# Design review of a nanobody against a YwqK family antitoxin

The target was a toxin-antitoxin system YwqK family antitoxin from Saccharothrix: MRIDQDDTYVDDTQRVLHEGELFTGELETRDANGDLLELANYYEGVEHGVQEQWYPGGREKVQGISKMGKAVGDWYQWHPNGRLAVHRMFDDNGWPLHVKRWYAEGDLIQDEKLS

The starting binder was a nanobody (VHH) of 118 residues: EVQLVESGGGLVQPGGSLTLSCAASGFPFSGRLLAWYRQAPGKKRELVAGVLDAPNIIYMDSVKGRFTISRDNAKNSVYLQMNSLRAEDTAVYYCAALGGKMYENDYWGQGTLVTVSS

Predicted starting complex, target first:
Amino acid sequence: MRIDQDDTYVDDTQRVLHEGELFTGELETRDANGDLLELANYYEGVEHGVQEQWYPGGREKVQGISKMGKAVGDWYQWHPNGRLAVHRMFDDNGWPLHVKRWYAEGDLIQDEKLS
Amino acid sequence: EVQLVESGGGLVQPGGSLTLSCAASGFPFSGRLLAWYRQAPGKKRELVAGVLDAPNIIYMDSVKGRFTISRDNAKNSVYLQMNSLRAEDTAVYYCAALGGKMYENDYWGQGTLVTVSS
Repeated sequence: MRIDQDDTYVDDTQRVLHEGELFTGELETRDANGDLLELANYYEGVEHGVQEQWYPGGREKVQGISKMGKAVGDWYQWHPNGRLAVHRMFDDNGWPLHVKRWYAEGDLIQDEKLS
Repeated sequence: EVQLVESGGGLVQPGGSLTLSCAASGFPFSGRLLAWYRQAPGKKRELVAGVLDAPNIIYMDSVKGRFTISRDNAKNSVYLQMNSLRAEDTAVYYCAALGGKMYENDYWGQGTLVTVSS
């Protein structure tokens, strides 16, 4: 089930609901021009599955996977020019393992082991 | 303006104790990954302890049983209780609020020096 963010609300424990029930499915966010900016996967009201964001115009901005509300594995963010901006690795419990960052021109800013 | 301000560092004898504190401001504190890192002279910065939520706590092996991390979301603060200190614990200790899944905005304090010397 895919619905727009405007059709949801969040309870006091940060779970997403649709029509009075914990949401399972895909949650869309669009800008005023109708461009898709975010697609977030949920299971029983928490982020679970692939999470993606785009710049206006359709170029990918963020991609990663969540498990029960926690980032896991490899997460990527890109500059508007399409070059990789951030690569962050998480363990299965959501702890960051490593981060790399680059300038838009491609030069390395940071390469750091976090655990 | 984002700030992480560490305090509580100092000179202590082996076997002694210190409590480090970190006061945070300028960003949403609840739900952040909070950690203490340390850097000894000539070594790379290493994770000492971290906390995401109450049951999700990690310690490096050499500090398990001696150090305790805790957080107080109402005070936007994270703490490191350090007991049974050893010479090898000598380092600059940094408070960190680590970025989430959408953006890679990691925030770091300026550090507080802990010296363990006999």

The site spanned target strands bearing Trp75, Arg88, Phe90, Asp91, Arg101 and Glu112, and loops bearing Glu47, Lys70, Trp95, Pro96 and Leu114. The nanobody's CDR1 and CDR2 lay around Trp95 and Lys70, its CDR3 reached across the strands, and its framework met the target's C-terminal end.

Structures and outcomes alike were computed, with no assay behind any of them. Numbering is sequential along each chain and follows no antibody scheme. Each candidate was made from, and compared with, the best design at that point, called the parent sequence. All mutations were in the binder.

## The target's Trp95 loop and Arg88 strand

The first candidate changed leucine 33 to isoleucine in CDR1 and leucine 52 to tyrosine in CDR2. Leu33 had rested against target Trp95 and Pro96, and Leu52 against target Lys70. With this pair, predicted binding improved greatly, and both mutations were carried forward. Ile33 kept the same partners, while Tyr52 spanned target Lys70, Gly94 and Trp95. Elsewhere, binder Met102 gained contact with target Arg88, and binder Tyr103 stopped packing against target Lys61. The broad ring may have covered the loop better, although neither mutation was tested alone.

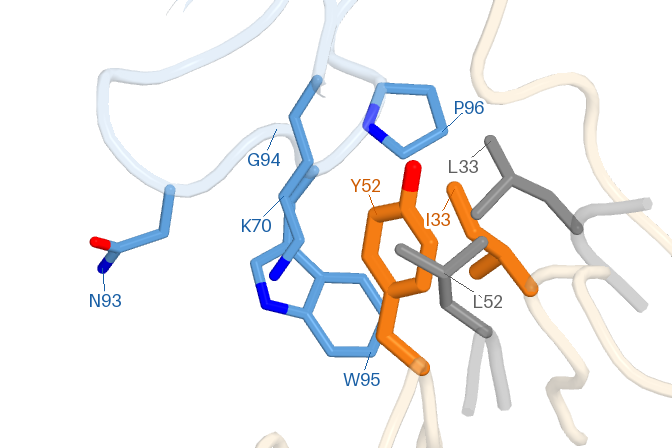
Leucine 33 to isoleucine and leucine 52 to tyrosine, with old side chains in gray, new ones in orange, and target Lys70, Asn93, Gly94, Trp95 and Pro96 in blue. Here and below, any dashes link polar atoms that lie close in one sampled model; the discussion ignores those that don't recur across predictions.

In CDR3, glutamate 104 to aspartate shortened a residue whose backbone had hydrogen-bonded to target Arg88. Predicted affinity was lower than that of the parent sequence, which was retained. Asp104 only grazed target Gln77, Val86, Arg88 and Arg101, and the binder shifted. Among other changes, binder Lys101 gained a salt bridge to target Glu47, while binder Met102 left target Trp75 and Tyr76. The shorter acid may have lacked the reach to suit this arginine-bearing surface.

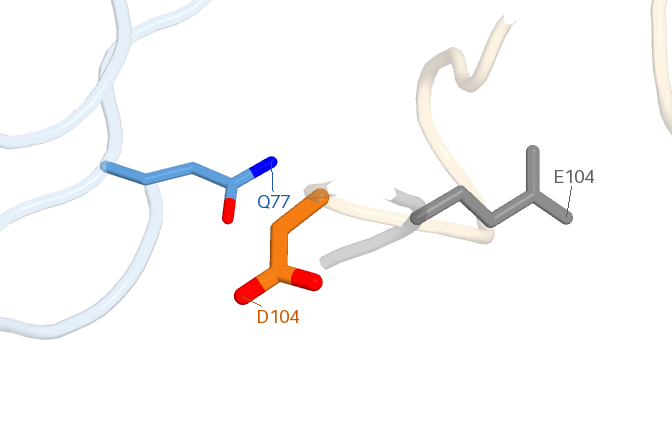
Glutamate 104 to aspartate near target Gln77, with the old binder laid onto the new pose.

Isoleucine 58 to lysine replaced a CDR2 side chain that had leaned on target Trp95. Judged against the parent sequence, the modelled hold was firmer, and the mutation was kept. Lys58 still lay against Trp95 and added a salt bridge to target Asp91. Its hydrocarbon stem probably did the isoleucine's job while its charged tip reached the acid.

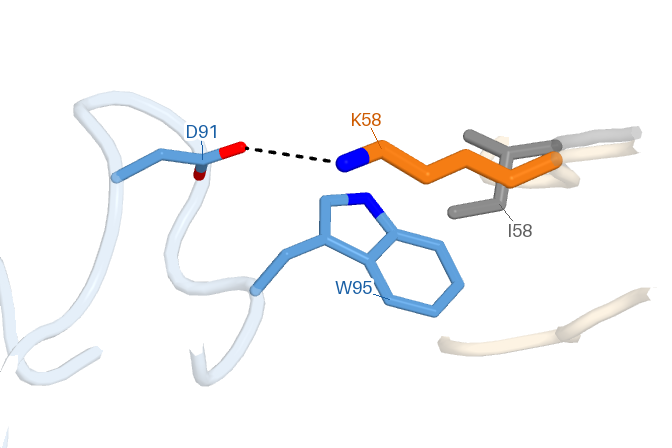
Isoleucine 58 to lysine beside target Asp91 and Trp95.

## Around target Phe90 and Lys70

Glycine 99 to phenylalanine put a ring where CDR3 had only brushed target Arg88, Phe90 and Pro96. Weaker binding was computed, so Gly99 stayed. Phe99 packed against target Ala71, Arg88 and Phe90, but binder Asp53 and Lys58 lost their salt bridges, and binder Leu98 left target Pro96. Accommodating the ring apparently cost more elsewhere than it earned locally.

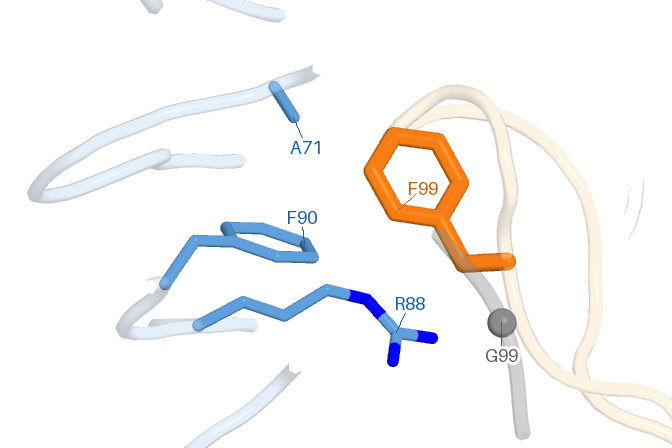
Glycine 99 to phenylalanine among target Ala71, Arg88 and Phe90.

Aspartate 53 to glycine changed a CDR2 residue that had formed a salt bridge with target Lys70. Predicted binding suffered, and Asp53 was retained. Gly53 made no lasting contact with the target. Loss of the charge pair, a more flexible loop, or both could have been responsible.

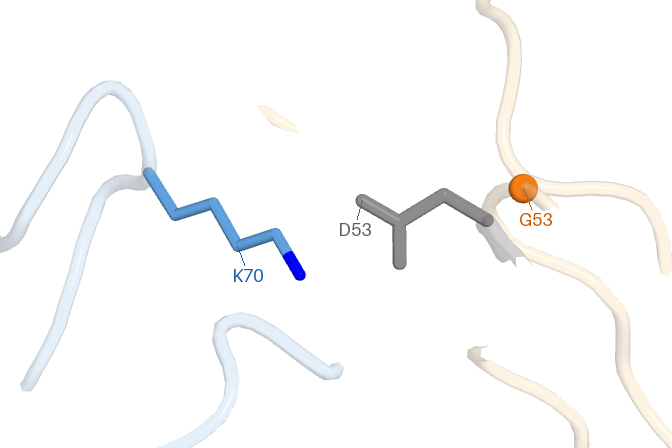
Aspartate 53 to glycine beside target Lys70.

Glycine 100 to lysine added a side chain where CDR3 had skimmed target Ala71 and Phe90. This candidate's expected affinity was higher, and it became the parent sequence. Lys100 itself remained in marginal contact, but its neighbor Lys101 gained a salt bridge to target Glu47 and a hydrogen bond to the backbone of target Gly69. The benefit may have come indirectly, through loop shape or added positive charge. Binder Asp53 lost its bridge to target Lys70, so that pairing was evidently dispensable here.

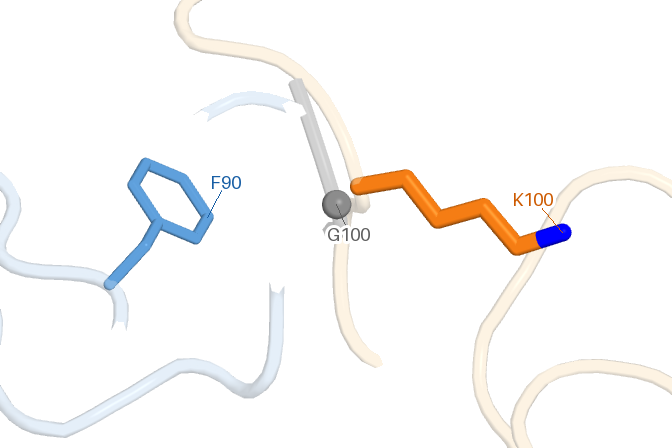
Glycine 100 to lysine near target Phe90.

## CDR3 along the target's strands

Glutamate 104 to arginine reversed the charge of the residue whose backbone had bonded to target Arg88. Against the parent sequence, the predicted hold was far looser, and the mutation was dropped. Arg104 scarcely reached Arg88, and binder Lys101 lost its bond to target Gly69. Repulsion from target Arg88 and Arg101 was a plausible cause.

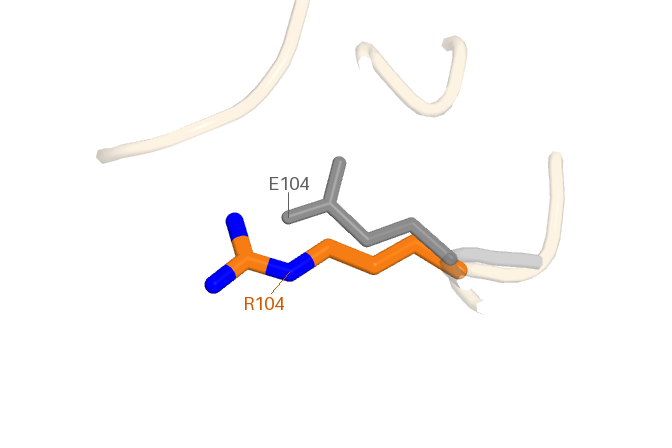
Glutamate 104 to arginine, with no target residue close enough to be drawn.

Another candidate combined leucine 98 to phenylalanine with aspartate 106 to glutamine. Leu98 had sat against target Pro96, and Asp106 had formed a salt bridge with target Arg88. Much weaker binding was computed, and neither mutation was kept. Phe98 touched target Pro96 and Leu114, while Gln106 hydrogen-bonded to target Glu112. Arg88 lost both the bridge and its bond to binder Glu104, which probably mattered, though the mutations' separate effects were unresolved.

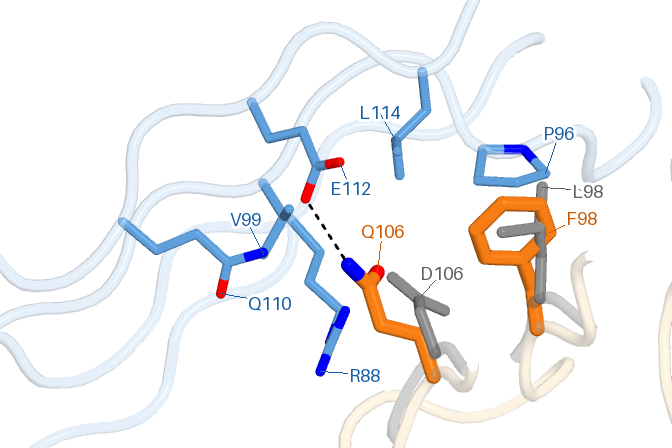
Leucine 98 to phenylalanine and aspartate 106 to glutamine, with target residues including Arg88, Pro96, Glu112 and Leu114.

Tyrosine 103 to phenylalanine was paired with glutamate 104 to arginine. In the parent sequence, Tyr103 had no consistent target partner, and Glu104 had its backbone bond to target Arg88. Modelled binding suffered greatly, and the pair was set aside. Phe103 met target Gln53 and Val62, and the backbone of binder Gly99 bonded to Arg88, but Arg104 found no stable contact. Since Arg104 alone had caused a large drop, it was probably sufficient to explain this one.

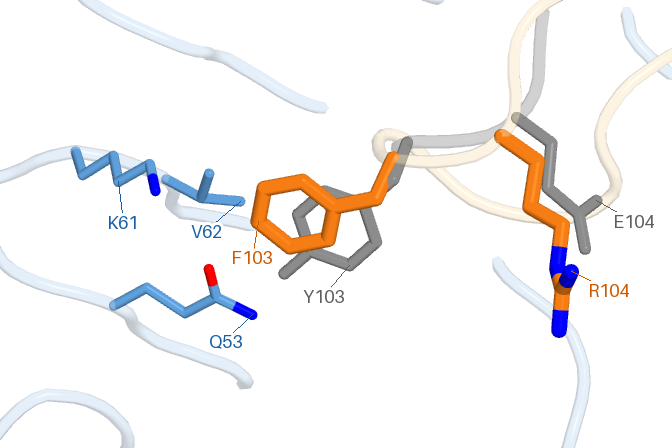
Tyrosine 103 to phenylalanine and glutamate 104 to arginine, with target Gln53, Lys61 and Val62.

Tyrosine 103 to phenylalanine was also combined with asparagine 56 to phenylalanine in CDR2. Tyr103 had been unengaged, and Asn56 had lightly touched target Lys70 and Trp95. Predicted affinity was lower, leaving the parent sequence in place. Phe56 stayed peripheral, while Phe103 lay against target Gln53, Lys61, Val62 and Gln77. Binder Lys101 lost its links to target Glu47 and Gly69. The new packing may have pulled CDR3 out of position, but neither mutation was isolated.

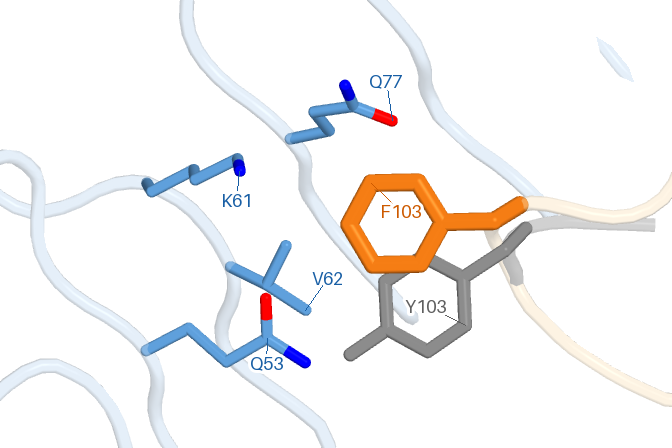
Tyrosine 103 to phenylalanine among target Gln53, Lys61, Val62 and Gln77.

## The CDR2 face and the charged residues of CDR3

Tyrosine 52 to phenylalanine removed the hydroxyl from the ring that had spanned target Lys70, Gly94 and Trp95. The computed hold was looser than that of the parent sequence, so Tyr52 remained. Phe52 kept Gly94 and Trp95 but lost Lys70, and binder Lys101 lost its bond to target Gly69. The hydroxyl seemed to supply the reach toward Lys70.

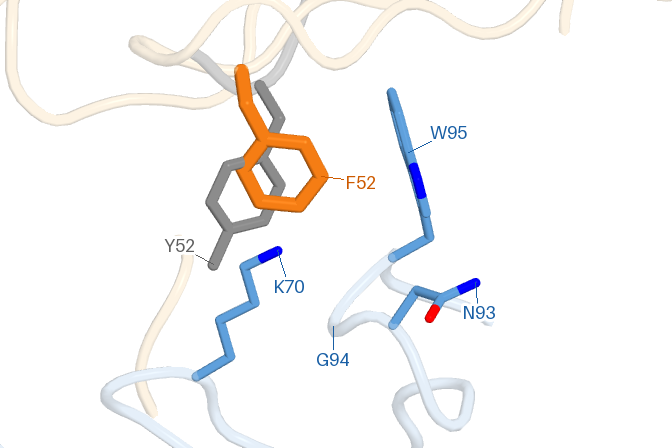
Tyrosine 52 to phenylalanine, with target Lys70, Asn93, Gly94 and Trp95.

Glutamate 104 to leucine put a neutral side chain on the backbone that had bonded to target Arg88. Weaker binding was predicted, and Glu104 stayed. The backbone bond survived, so the contacts did not explain the loss. Together with the aspartate and arginine results, this suggested that both glutamate's negative charge and its length mattered.

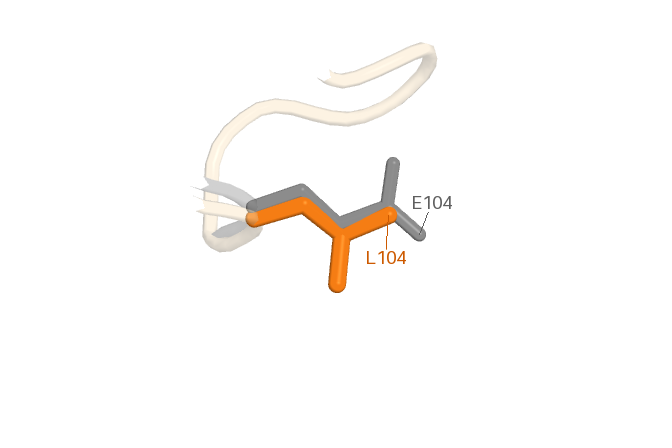
Glutamate 104 to leucine, with no target residue near enough to be shown.

Tyrosine 52 to isoleucine came with aspartate 106 to methionine. Tyr52 had covered target Lys70, Gly94 and Trp95, and Asp106 had paired with target Arg88. Expected binding suffered heavily, and both were discarded. Ile52 retained only Trp95, Met106 lay against target Leu114, and binder Lys58 lost its bridge to target Asp91. Reduced loop coverage and lost charge pairs probably both contributed, in unknown shares.

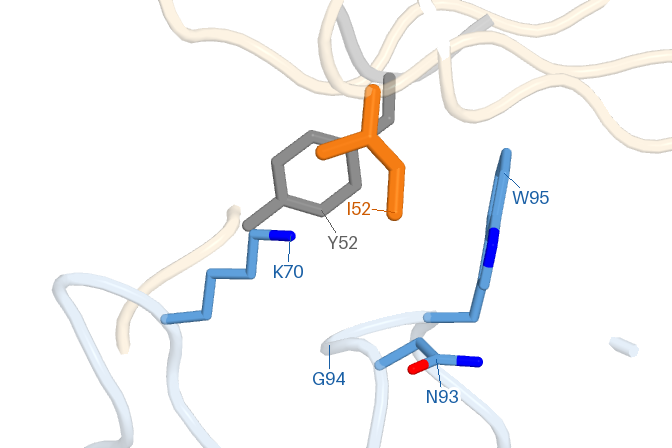
Tyrosine 52 to isoleucine, with target Lys70, Asn93, Gly94 and Trp95.

Tyrosine 52 to aspartate placed an acid where the ring had touched target Lys70, Gly94 and Trp95. Modelled affinity was lower, and the parent sequence stood. Asp52 touched and hydrogen-bonded to Trp95 but formed no bridge with Lys70. Binder Lys101 exchanged its links to target Glu47 and Gly69 for a backbone bond to target Arg88. A short acid apparently could not replace the ring's broad coverage.

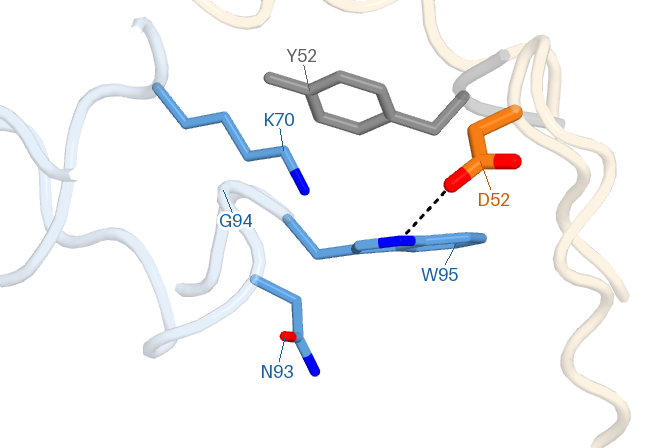
Tyrosine 52 to aspartate, with target Lys70, Asn93, Gly94 and Trp95.

Asparagine 56 to arginine lengthened a CDR2 residue at the fringe of target Lys70 and Trp95. Compared with the parent sequence, the predicted grip was looser, and Asn56 was kept. Arg56 brought its positive charge close to Lys70, making repulsion the likely reason.

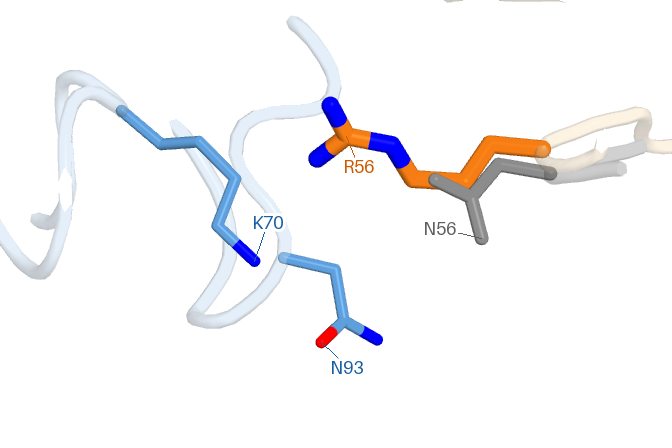
Asparagine 56 to arginine near target Lys70 and Asn93.

Lysine 100 to arginine preserved the charge of a residue in glancing contact with target Ala71 and Phe90. Computed binding was essentially unaltered, and Lys100 stayed. Arg100 touched the same residues just as lightly, suggesting that either long basic side chain served. Binder Lys101 lost its bond to target Gly69 without evident cost, so that loss alone was a poor explanation for other candidates' declines.

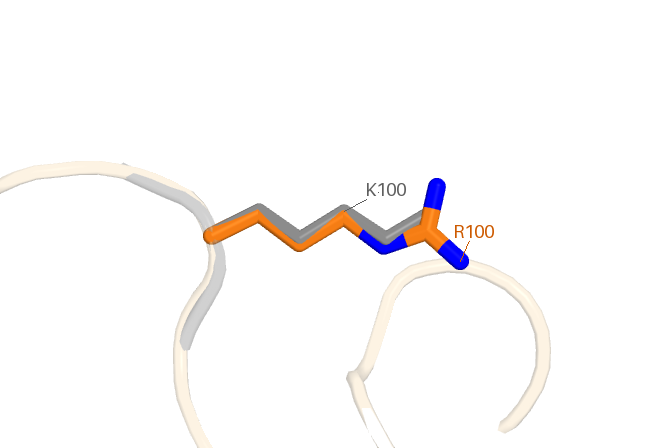
Lysine 100 to arginine, with no target residue within drawing range.

Lysine 58 to isoleucine restored the starting residue where lysine had touched target Trp95 and paired with target Asp91. With this reversal, predicted binding suffered, and Lys58 was retained. Ile58 kept the Trp95 contact without the salt bridge, and binder Lys101 again lost its bond to target Gly69. The exchange had now favored lysine in two backgrounds, supporting a role for the Asp91 pairing.

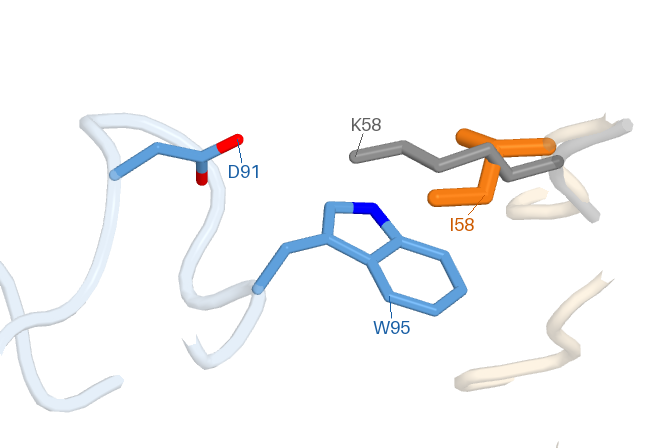
Lysine 58 to isoleucine beside target Asp91 and Trp95.

## The whole interface

The best design of the series carried Ile33, Tyr52, Lys58 and Lys100, and its predicted binding was far better than the start's, with a confidently modelled interface.

Its sequence was: EVQLVESGGGLVQPGGSLTLSCAASGFPFSGRILAWYRQAPGKKRELVAGVYDAPNIKYMDSVKGRFTISRDNAKNSVYLQMNSLRAEDTAVYYCAALGKKMYENDYWGQGTLVTVSS

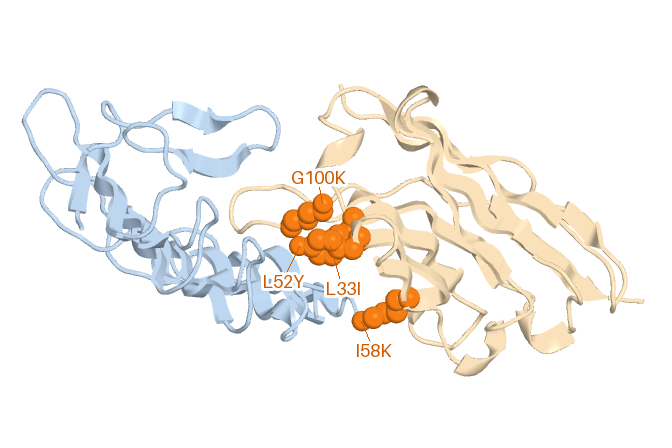
The whole final complex, with the target in pale blue, the binder in pale orange and the side chains that differ from the start as orange spheres.

Around target Trp95 and Pro96, the predictions favored a close-fitting surface edged with matching charge. Binder position 52 did best with tyrosine, whose ring and hydroxyl together reached from Trp95 to target Lys70. Position 58 preferred lysine, which combined packing with a bridge to target Asp91. Aliphatic Ile33 and Leu98 completed the binder's side of this patch, though neither position was varied alone.

Near target Arg88, the predictions favored an acidic stretch of CDR3, with glutamate at 104 and, on the evidence of paired mutations only, aspartate at 106. They also preferred glycine over phenylalanine at 99, lysine or arginine at 100, and aspartate over glycine at 53. Binder Met102 lay across the strands and Lys101 paired with target Glu47. In the framework, Tyr37 and Trp108 met target Leu114, and Arg45 paired with target Glu112. These supporting positions were never mutated.

The predictions disfavored arginine at binder positions 56 and 104, both near basic target residues, and any trimming of Tyr52. They also gave little reason to add phenylalanine to CDR3, since every candidate that did so gained local packing yet fared worse overall.